Client: Which surface of the target, a STAS/SEC14 domain-containing protein from the Bacteroidota/Chlorobiota group, does this minibinder cover?

The target: MKYRINFQISGDFLKVELSGNYPLDKFKEISGDIDKVIDENGISKVLVDLRSFEGRFGVFDGITHIENFREESKLLQFAILDMPMNKEKNDFFENASFNRGYKVLFFYSEIEAKKWLGVENAGEFERVLEKEY

The starting binder: VPPRELGEGSPFYLAAKRAGLSTADAREFLELVADVIDEDPEISDDDAHIAAYVRLQAQKRRRAQ

Predicted complex (target, then binder):
């Protein structure tokens, strides 16, 4: 099964689009790539769009993923755009992230996600990474 | 499948504590997990965890009113 990863930036805003289906161990690589782009481009606001992505963490793996967030990420805002059917698990992950000091919120409307990030008027985007399989 | 561990040594309790629930909330959560599993013995651990979490938050919301 094919999947696509797309990173675009506009100023201090990073948009990450994931689509397809791939093993959960790829999320560690994706997280590393996100961290590199953040550091190299002075990113402070991140939108991760999961609406076309078929894989999701189970509870334990999601907690482990949150535990591996960098301390530096506490200064950032992360908006995760997902499907409503995942809301109950996402509410749990949102709370777990908050309890650890991270500003992570899940959204089900791109407009609301961008409003929370303060990027509804983001300018031209530059693509900085694209992977396909 | 072996019987699920549901005490304070269980994956459910440890996951709740790792997610930052207080000890009181984590203990109440365990009781709700047991209820969920009793009602649906074939439920997955992941679904049981989330179902119990939803019940916990609803009960906390009701007590806050």
């Amino acid at each position: 099964m094919k999947y696509r990863i797309n990173f675009q930036i506009s100023g201090d805003f990073l948009k990450v689009e994931l689509s397809g289906n791939y093993p959960l161990d790829k999320f560690k690589e994706i997280s590393g790539d996100i961290d590199k782009v953040i550091d190299e481009n002075g990113i402070s606001k991140v939108l991760v769009d999961l609406r076309s992505f078929e894989g999701r963490f189970g509870v334990f793996d999601g907690i482990t993923h949150i535990e591996n967030f960098r301390e530096e990420s506490k200064l950032l805002q992360f908006a995760i755009l997902d499907m409503p059917m995942n809301k109950e698990k996402n509410d749990f992950f949102e709370n777990a992230s908050f309890n650890r000091g991270y500003k992570v919120l899940f959204f089900y409307s791109e407009i609301e996600a961008k409003k929370w990030l303060g990027v509804e008027n983001a300018g031209e985007f530059e693509r900085v990474l694209e992977k396909e399989y | 499948v072996p019987p699920r561990e549901l005490g304070e040594g269980s994956p459910f309790y440890l996951a709740a504590k790792r997610a930052g629930l207080s000890t009181a909330d984590a203990r109440e959560f365990l009781e709700l997990v047991a209820d969920v599993i009793d009602e649906d013995p074939e439920i997955s651990d992941d679904d049981a965890h989330i179902a119990a979490y939803v019940r916990l938050q609803a009960q906390k919301r009701r007590r806050a009113q």

Consultant: A mostly helical patch, including target V59, I63 and F92, bordered by charged residues such as E67, E88 and K89. The binder's first and third helices lie across it. Every structure and binding outcome here is computed, not measured.

Client: How would you characterise the impact of the binder mutations R18→E and I50→E on the bound state?

Consultant: It is predicted to be destabilised. Binder R18 ordinarily rests on target I63, hydrogen-bonds to T64 and R100, and forms a salt bridge with E67, while binder I50 meets target V59, E88, K89 and F92. The mutant has no reliable pose, but each glutamate would approach a target glutamate, so repulsion is plausible.

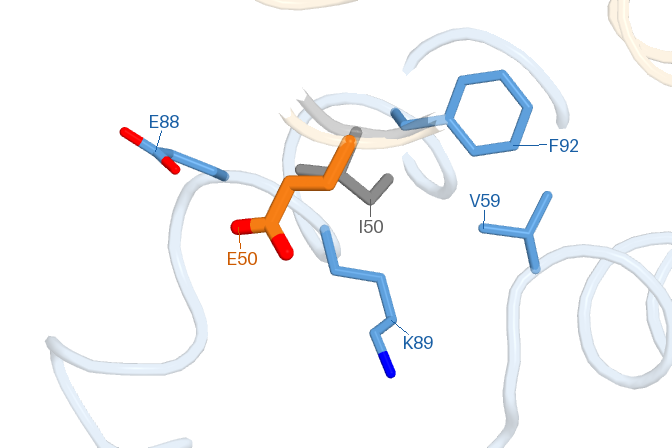
I50→E laid onto the starting pose near target V59, E88, K89 and F92, with the old side chain gray, the new one orange and target residues blue. Here and below, any dashes link polar atoms that lie close in one sampled model; a bond that most other predictions lack is treated as absent in the text.

Client: Do D46→Y and H49→Y weaken the interaction?

Consultant: Yes, the prediction is weaker, with no dependable placement. Binder D46 hydrogen-bonds to the backbone of target V59 and pairs with K89; binder H49 touches target V59 and F92. Tyrosines would remove that charge pairing and might crowd the site, though either mutation could be responsible.

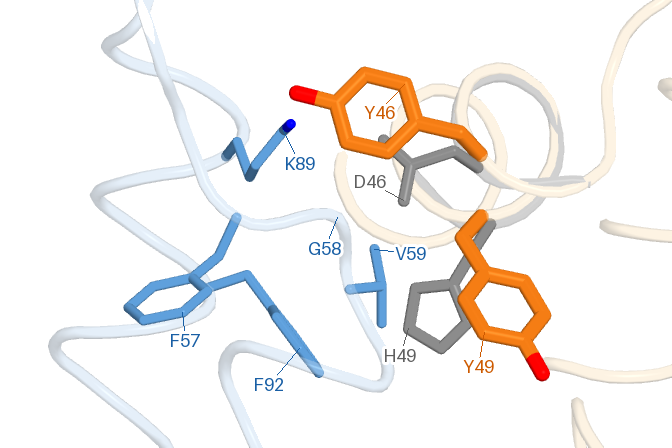
D46→Y and H49→Y laid onto the starting pose near target G58, V59, K89 and F92.

Client: Classify the effect of A15→L, R18→Y and A19→R on binding: increased, decreased or unchanged?

Consultant: Decreased, as modelled. Binder A15 only grazes target I63, while binder A19 sits against target F92 and makes a backbone hydrogen bond to N99. Enlarging both alanines while removing the arginine's charge offers several possible causes, and the uncertain pose cannot separate them.

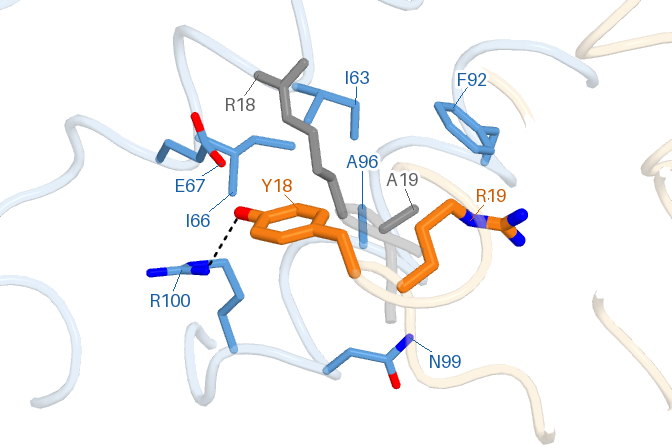
R18→Y and A19→R near target I63, E67, F92 and R100.

Client: What do R18→W, A19→E and D46→K do to the bound state?

Consultant: They are expected to destabilise it, and no clear arrangement emerges. Tryptophan cannot replace the salt bridge to target E67, glutamate brings charge beside target F92, and lysine would face the like-charged target K89. Any of these could contribute.

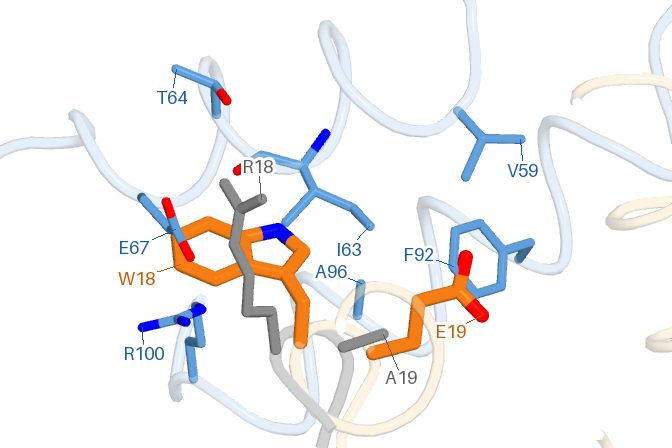
R18→W and A19→E laid onto the starting pose near target I63, T64, E67 and F92.

Client: Does Y53→Q weaken the interaction?

Consultant: Yes, it is predicted to. Binder Y53, in the third helix, lies against target F92, and with glutamine there the binder finds no convincing position. Since this mutation stands alone, I infer that the tyrosine's contact with that ring matters.

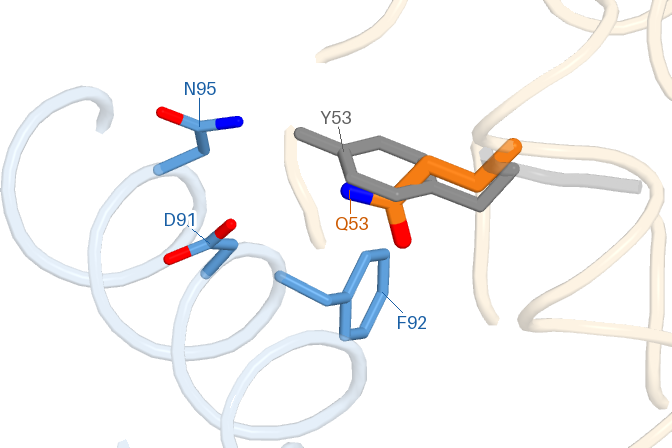
Y53→Q near target D91, F92 and N95.

Client: Is binding increased, decreased or unchanged by I50→Q alone?

Consultant: Predicted binding is decreased, and the docking becomes uncertain. Binder I50 touches target V59 and F92 as well as E88 and K89, whose side chains have hydrocarbon stems. A polar amide probably suits those surroundings poorly, even without a charge.

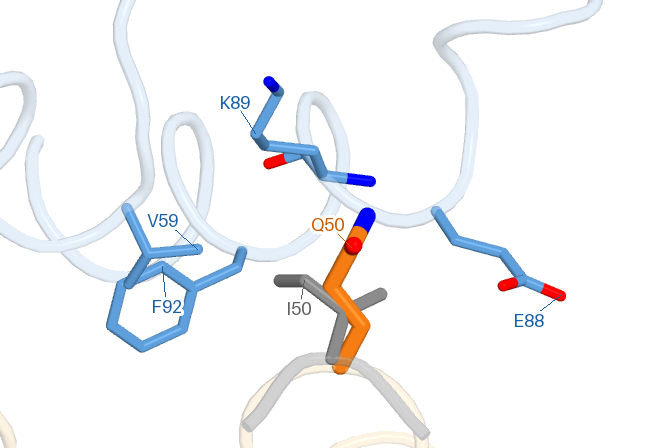
I50→Q near target V59, E88, K89 and F92.

Client: How would you characterise the impact of P11→R, A15→V and I50→V?

Consultant: The modelled bound state is stabilised, so this mutant becomes the current lead. Binder P11 has no consistent contact, but R11 reaches target F60. Binder V15 meets target V59, F60 and F92, while the shorter V50 keeps only target E88 and K89. Better coverage of the hydrophobic patch may explain the gain, though no single mutation can take the credit.

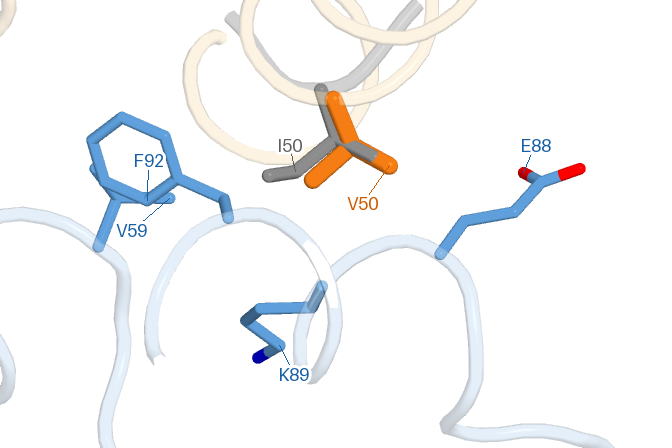
I50→V near target V59, E88, K89 and F92.

Client: Does adding Q57→R weaken the interaction?

Consultant: No, the predicted interaction tightens, and the mutation joins the current lead. Binder Q57 makes no lasting contact, whereas arginine forms a salt bridge with target D91, a plausible source of the gain. Other contacts shift too: binder F12, V15 and A19 gain target F60, I63 and A96 respectively, while binder R18 leaves target F60 and binder D46 loses its bridge to target K89.

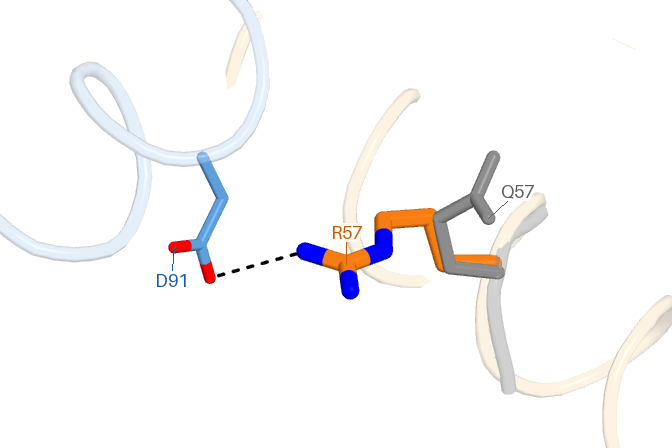
Q57→R near target D91.

Client: How would you classify binding with A19→V and V50→D?

Consultant: Sharply decreased in the prediction, without a trustworthy pose. Binder A19 fits against target F92 and A96, where a branched side chain may lack room. Aspartate would replace the nonpolar contact of binder V50 with a negative charge beside target E88.

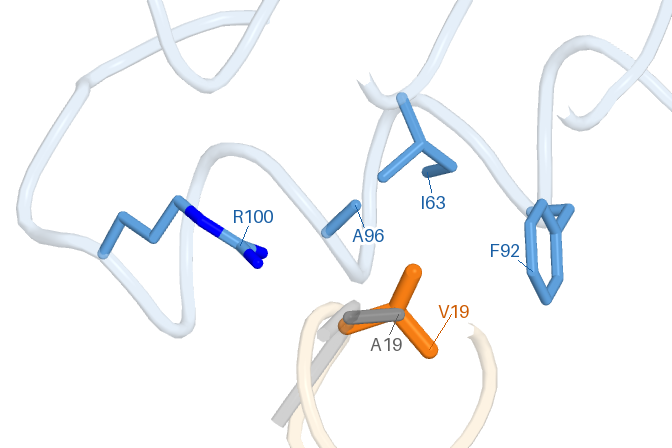
A19→V near target I63, F92, A96 and R100.

Client: What happens to the bound state with R11→K and D45→M?

Consultant: It is predicted to be strongly destabilised. Binder R11 and D45 both touch target F60, and their replacements cannot be placed reliably. Lysine keeps the charge and methionine could suit an aromatic neighbour, so the contacts do not explain so large a loss.

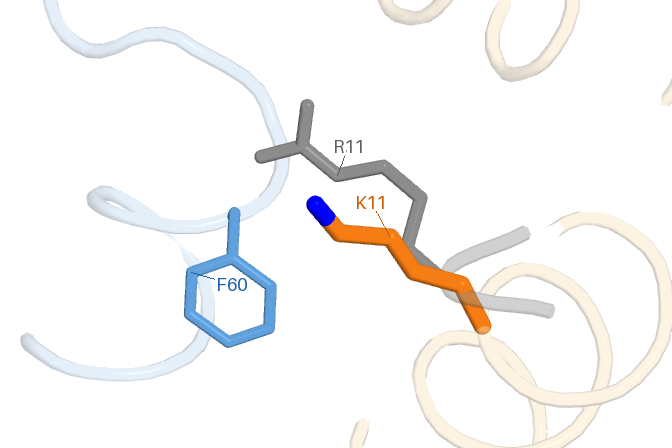
R11→K near target F60.

Client: Do L21→E and Y53→N weaken the interaction?

Consultant: Yes, greatly, according to a prediction that leaves the pose unresolved. Binder L21, in a loop, just brushes target N95, whereas binder Y53 now lies on target D91 and F92. Losing the ring is the likelier cause, given Y53→Q, but the loop mutation may contribute.

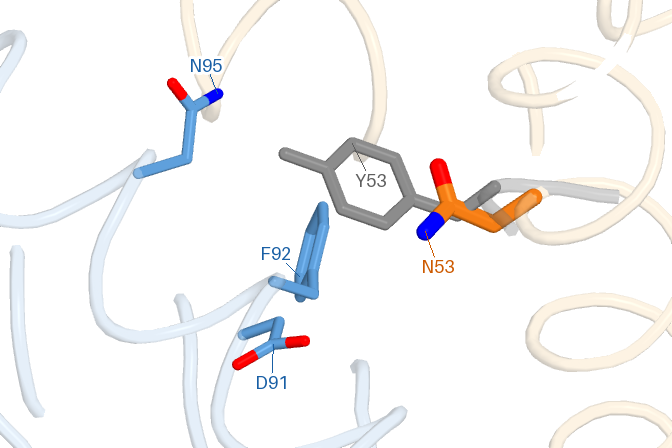
Y53→N near target D91, F92 and N95.

Client: Increased, decreased or unchanged for A19→E with D46→E?

Consultant: Computed binding is greatly decreased, with no settled complex. Glutamate would bring bulk and charge where binder A19 meets target F92 and A96. Binder D46 nestles against target G58 and F60 and hydrogen-bonds to the V59 backbone, a geometry that one extra carbon could upset.

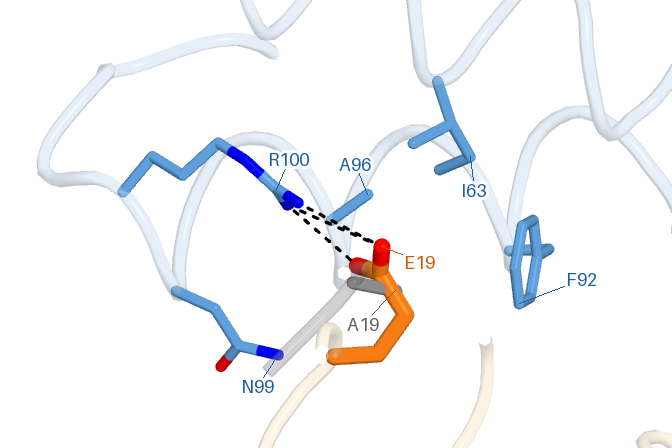
A19→E near target I63, F92, A96 and N99.

Client: How do H49→F and Q59→E affect the bound state?

Consultant: They stabilise it in the model, and both enter the current lead. Binder F49 keeps the histidine's contacts with target V59 and F92 and adds F60, although binder V15 loses target F92. Binder residue 59 has no regular contact before or after. The nonpolar ring is therefore the likelier contributor, though it is not tested alone.

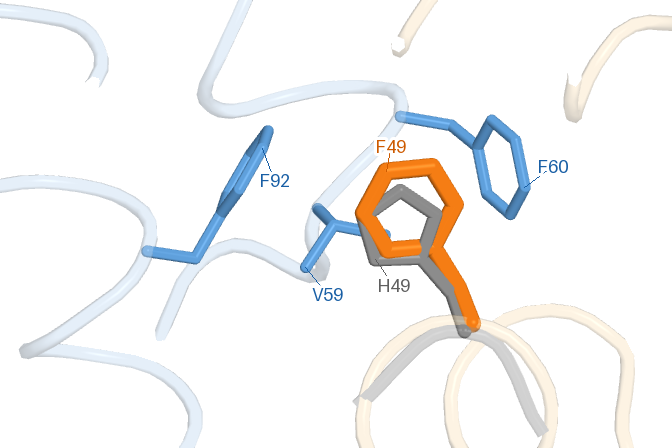
H49→F near target V59, F60 and F92.

Client: Do R18→L and Y53→V weaken the interaction?

Consultant: Yes, the expected weakening is severe, and the binder's position is unclear. Leucine might still touch target I63, but its side chain cannot bond to T64 or E67. Valine would give up the tyrosine's broad contact with target F92 and its present hydrogen bond to N95.

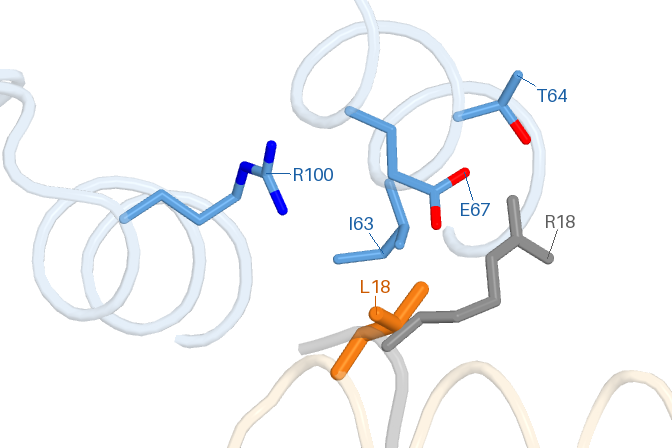
R18→L near target I63, T64, E67 and R100.

Client: How do you classify binding with V50→D and Y53→W?

Consultant: Heavily decreased, as predicted, with no credible pose. Aspartate again puts charge near target E88. Tryptophan stays aromatic, but it is bulkier and lacks the tyrosine's hydroxyl, the likely partner of target N95. Paired like this, the result cannot show whether tryptophan alone is tolerated.

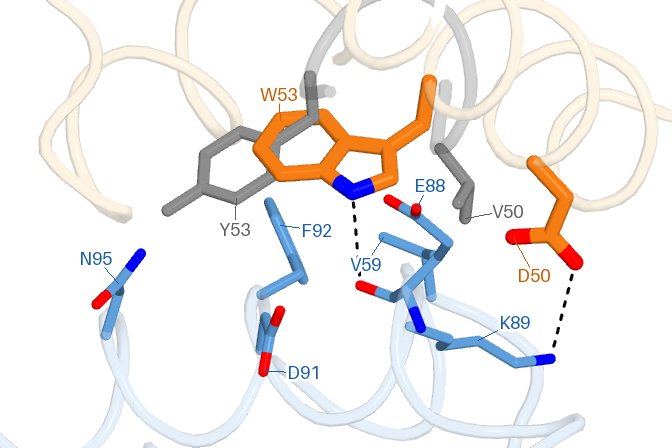
Y53→W and V50→D near target E88, K89, F92 and N95.

Client: And the impact of V15→I on the bound state?

Consultant: It is predicted to be destabilised. Isoleucine touches target F60 and I63 just as valine does, so the contacts do not explain the loss. The extra carbon may simply fit less comfortably.

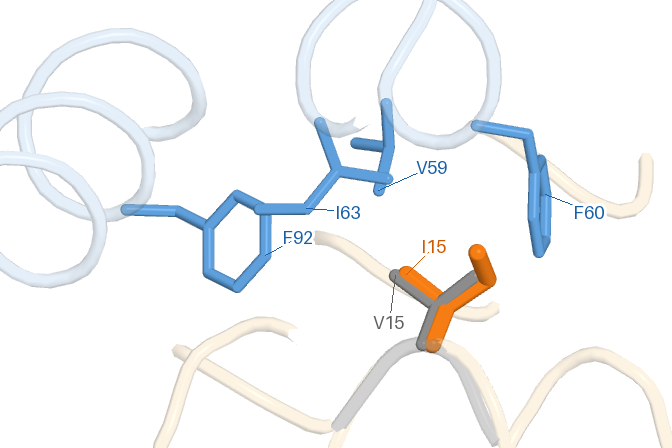
V15→I near target V59, F60, I63 and F92.

Client: Which design comes out best overall?

Consultant: The one carrying P11→R, A15→V, H49→F, I50→V, Q57→R and Q59→E. Its predicted binding is far better than the starting binder's, and its interface is modelled with confidence.

Its sequence: VPPRELGEGSRFYLVAKRAGLSTADAREFLELVADVIDEDPEISDDDAFVAAYVRLRAEKRRRAQ

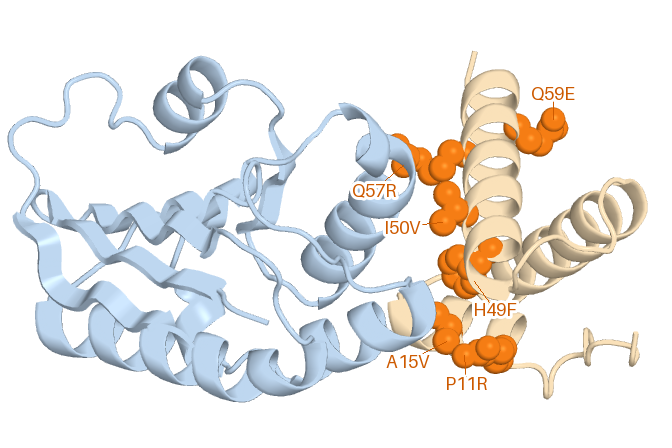
The whole final complex, with the target pale blue, the binder pale orange and side chains that differ from the start as orange spheres.

Client: So what does this target want from a binder?

Consultant: The predictions favor close coverage of target V59, F60, I63 and F92. On the binder, that means valine rather than isoleucine at 15, a small alanine at 19, phenylalanine at 49 and tyrosine at 53, with R11, F12 and D45 also against target F60. Binder position 50 suits a branched nonpolar side chain, which joins binder V54 against target E88.

Around that core, they favor binder R18 for target T64 and E67, and binder D46 for the target V59 backbone. Arginine at binder 57 helps when introduced, although its bridge to target D91 is not among the final design's steady contacts.

They discourage polar or acidic side chains at binder 50, losing the tyrosine at 53, enlarging 19, and replacing R18 or D46. The evidence is firmest at 50 and 53, since the other warnings rest on combined mutations.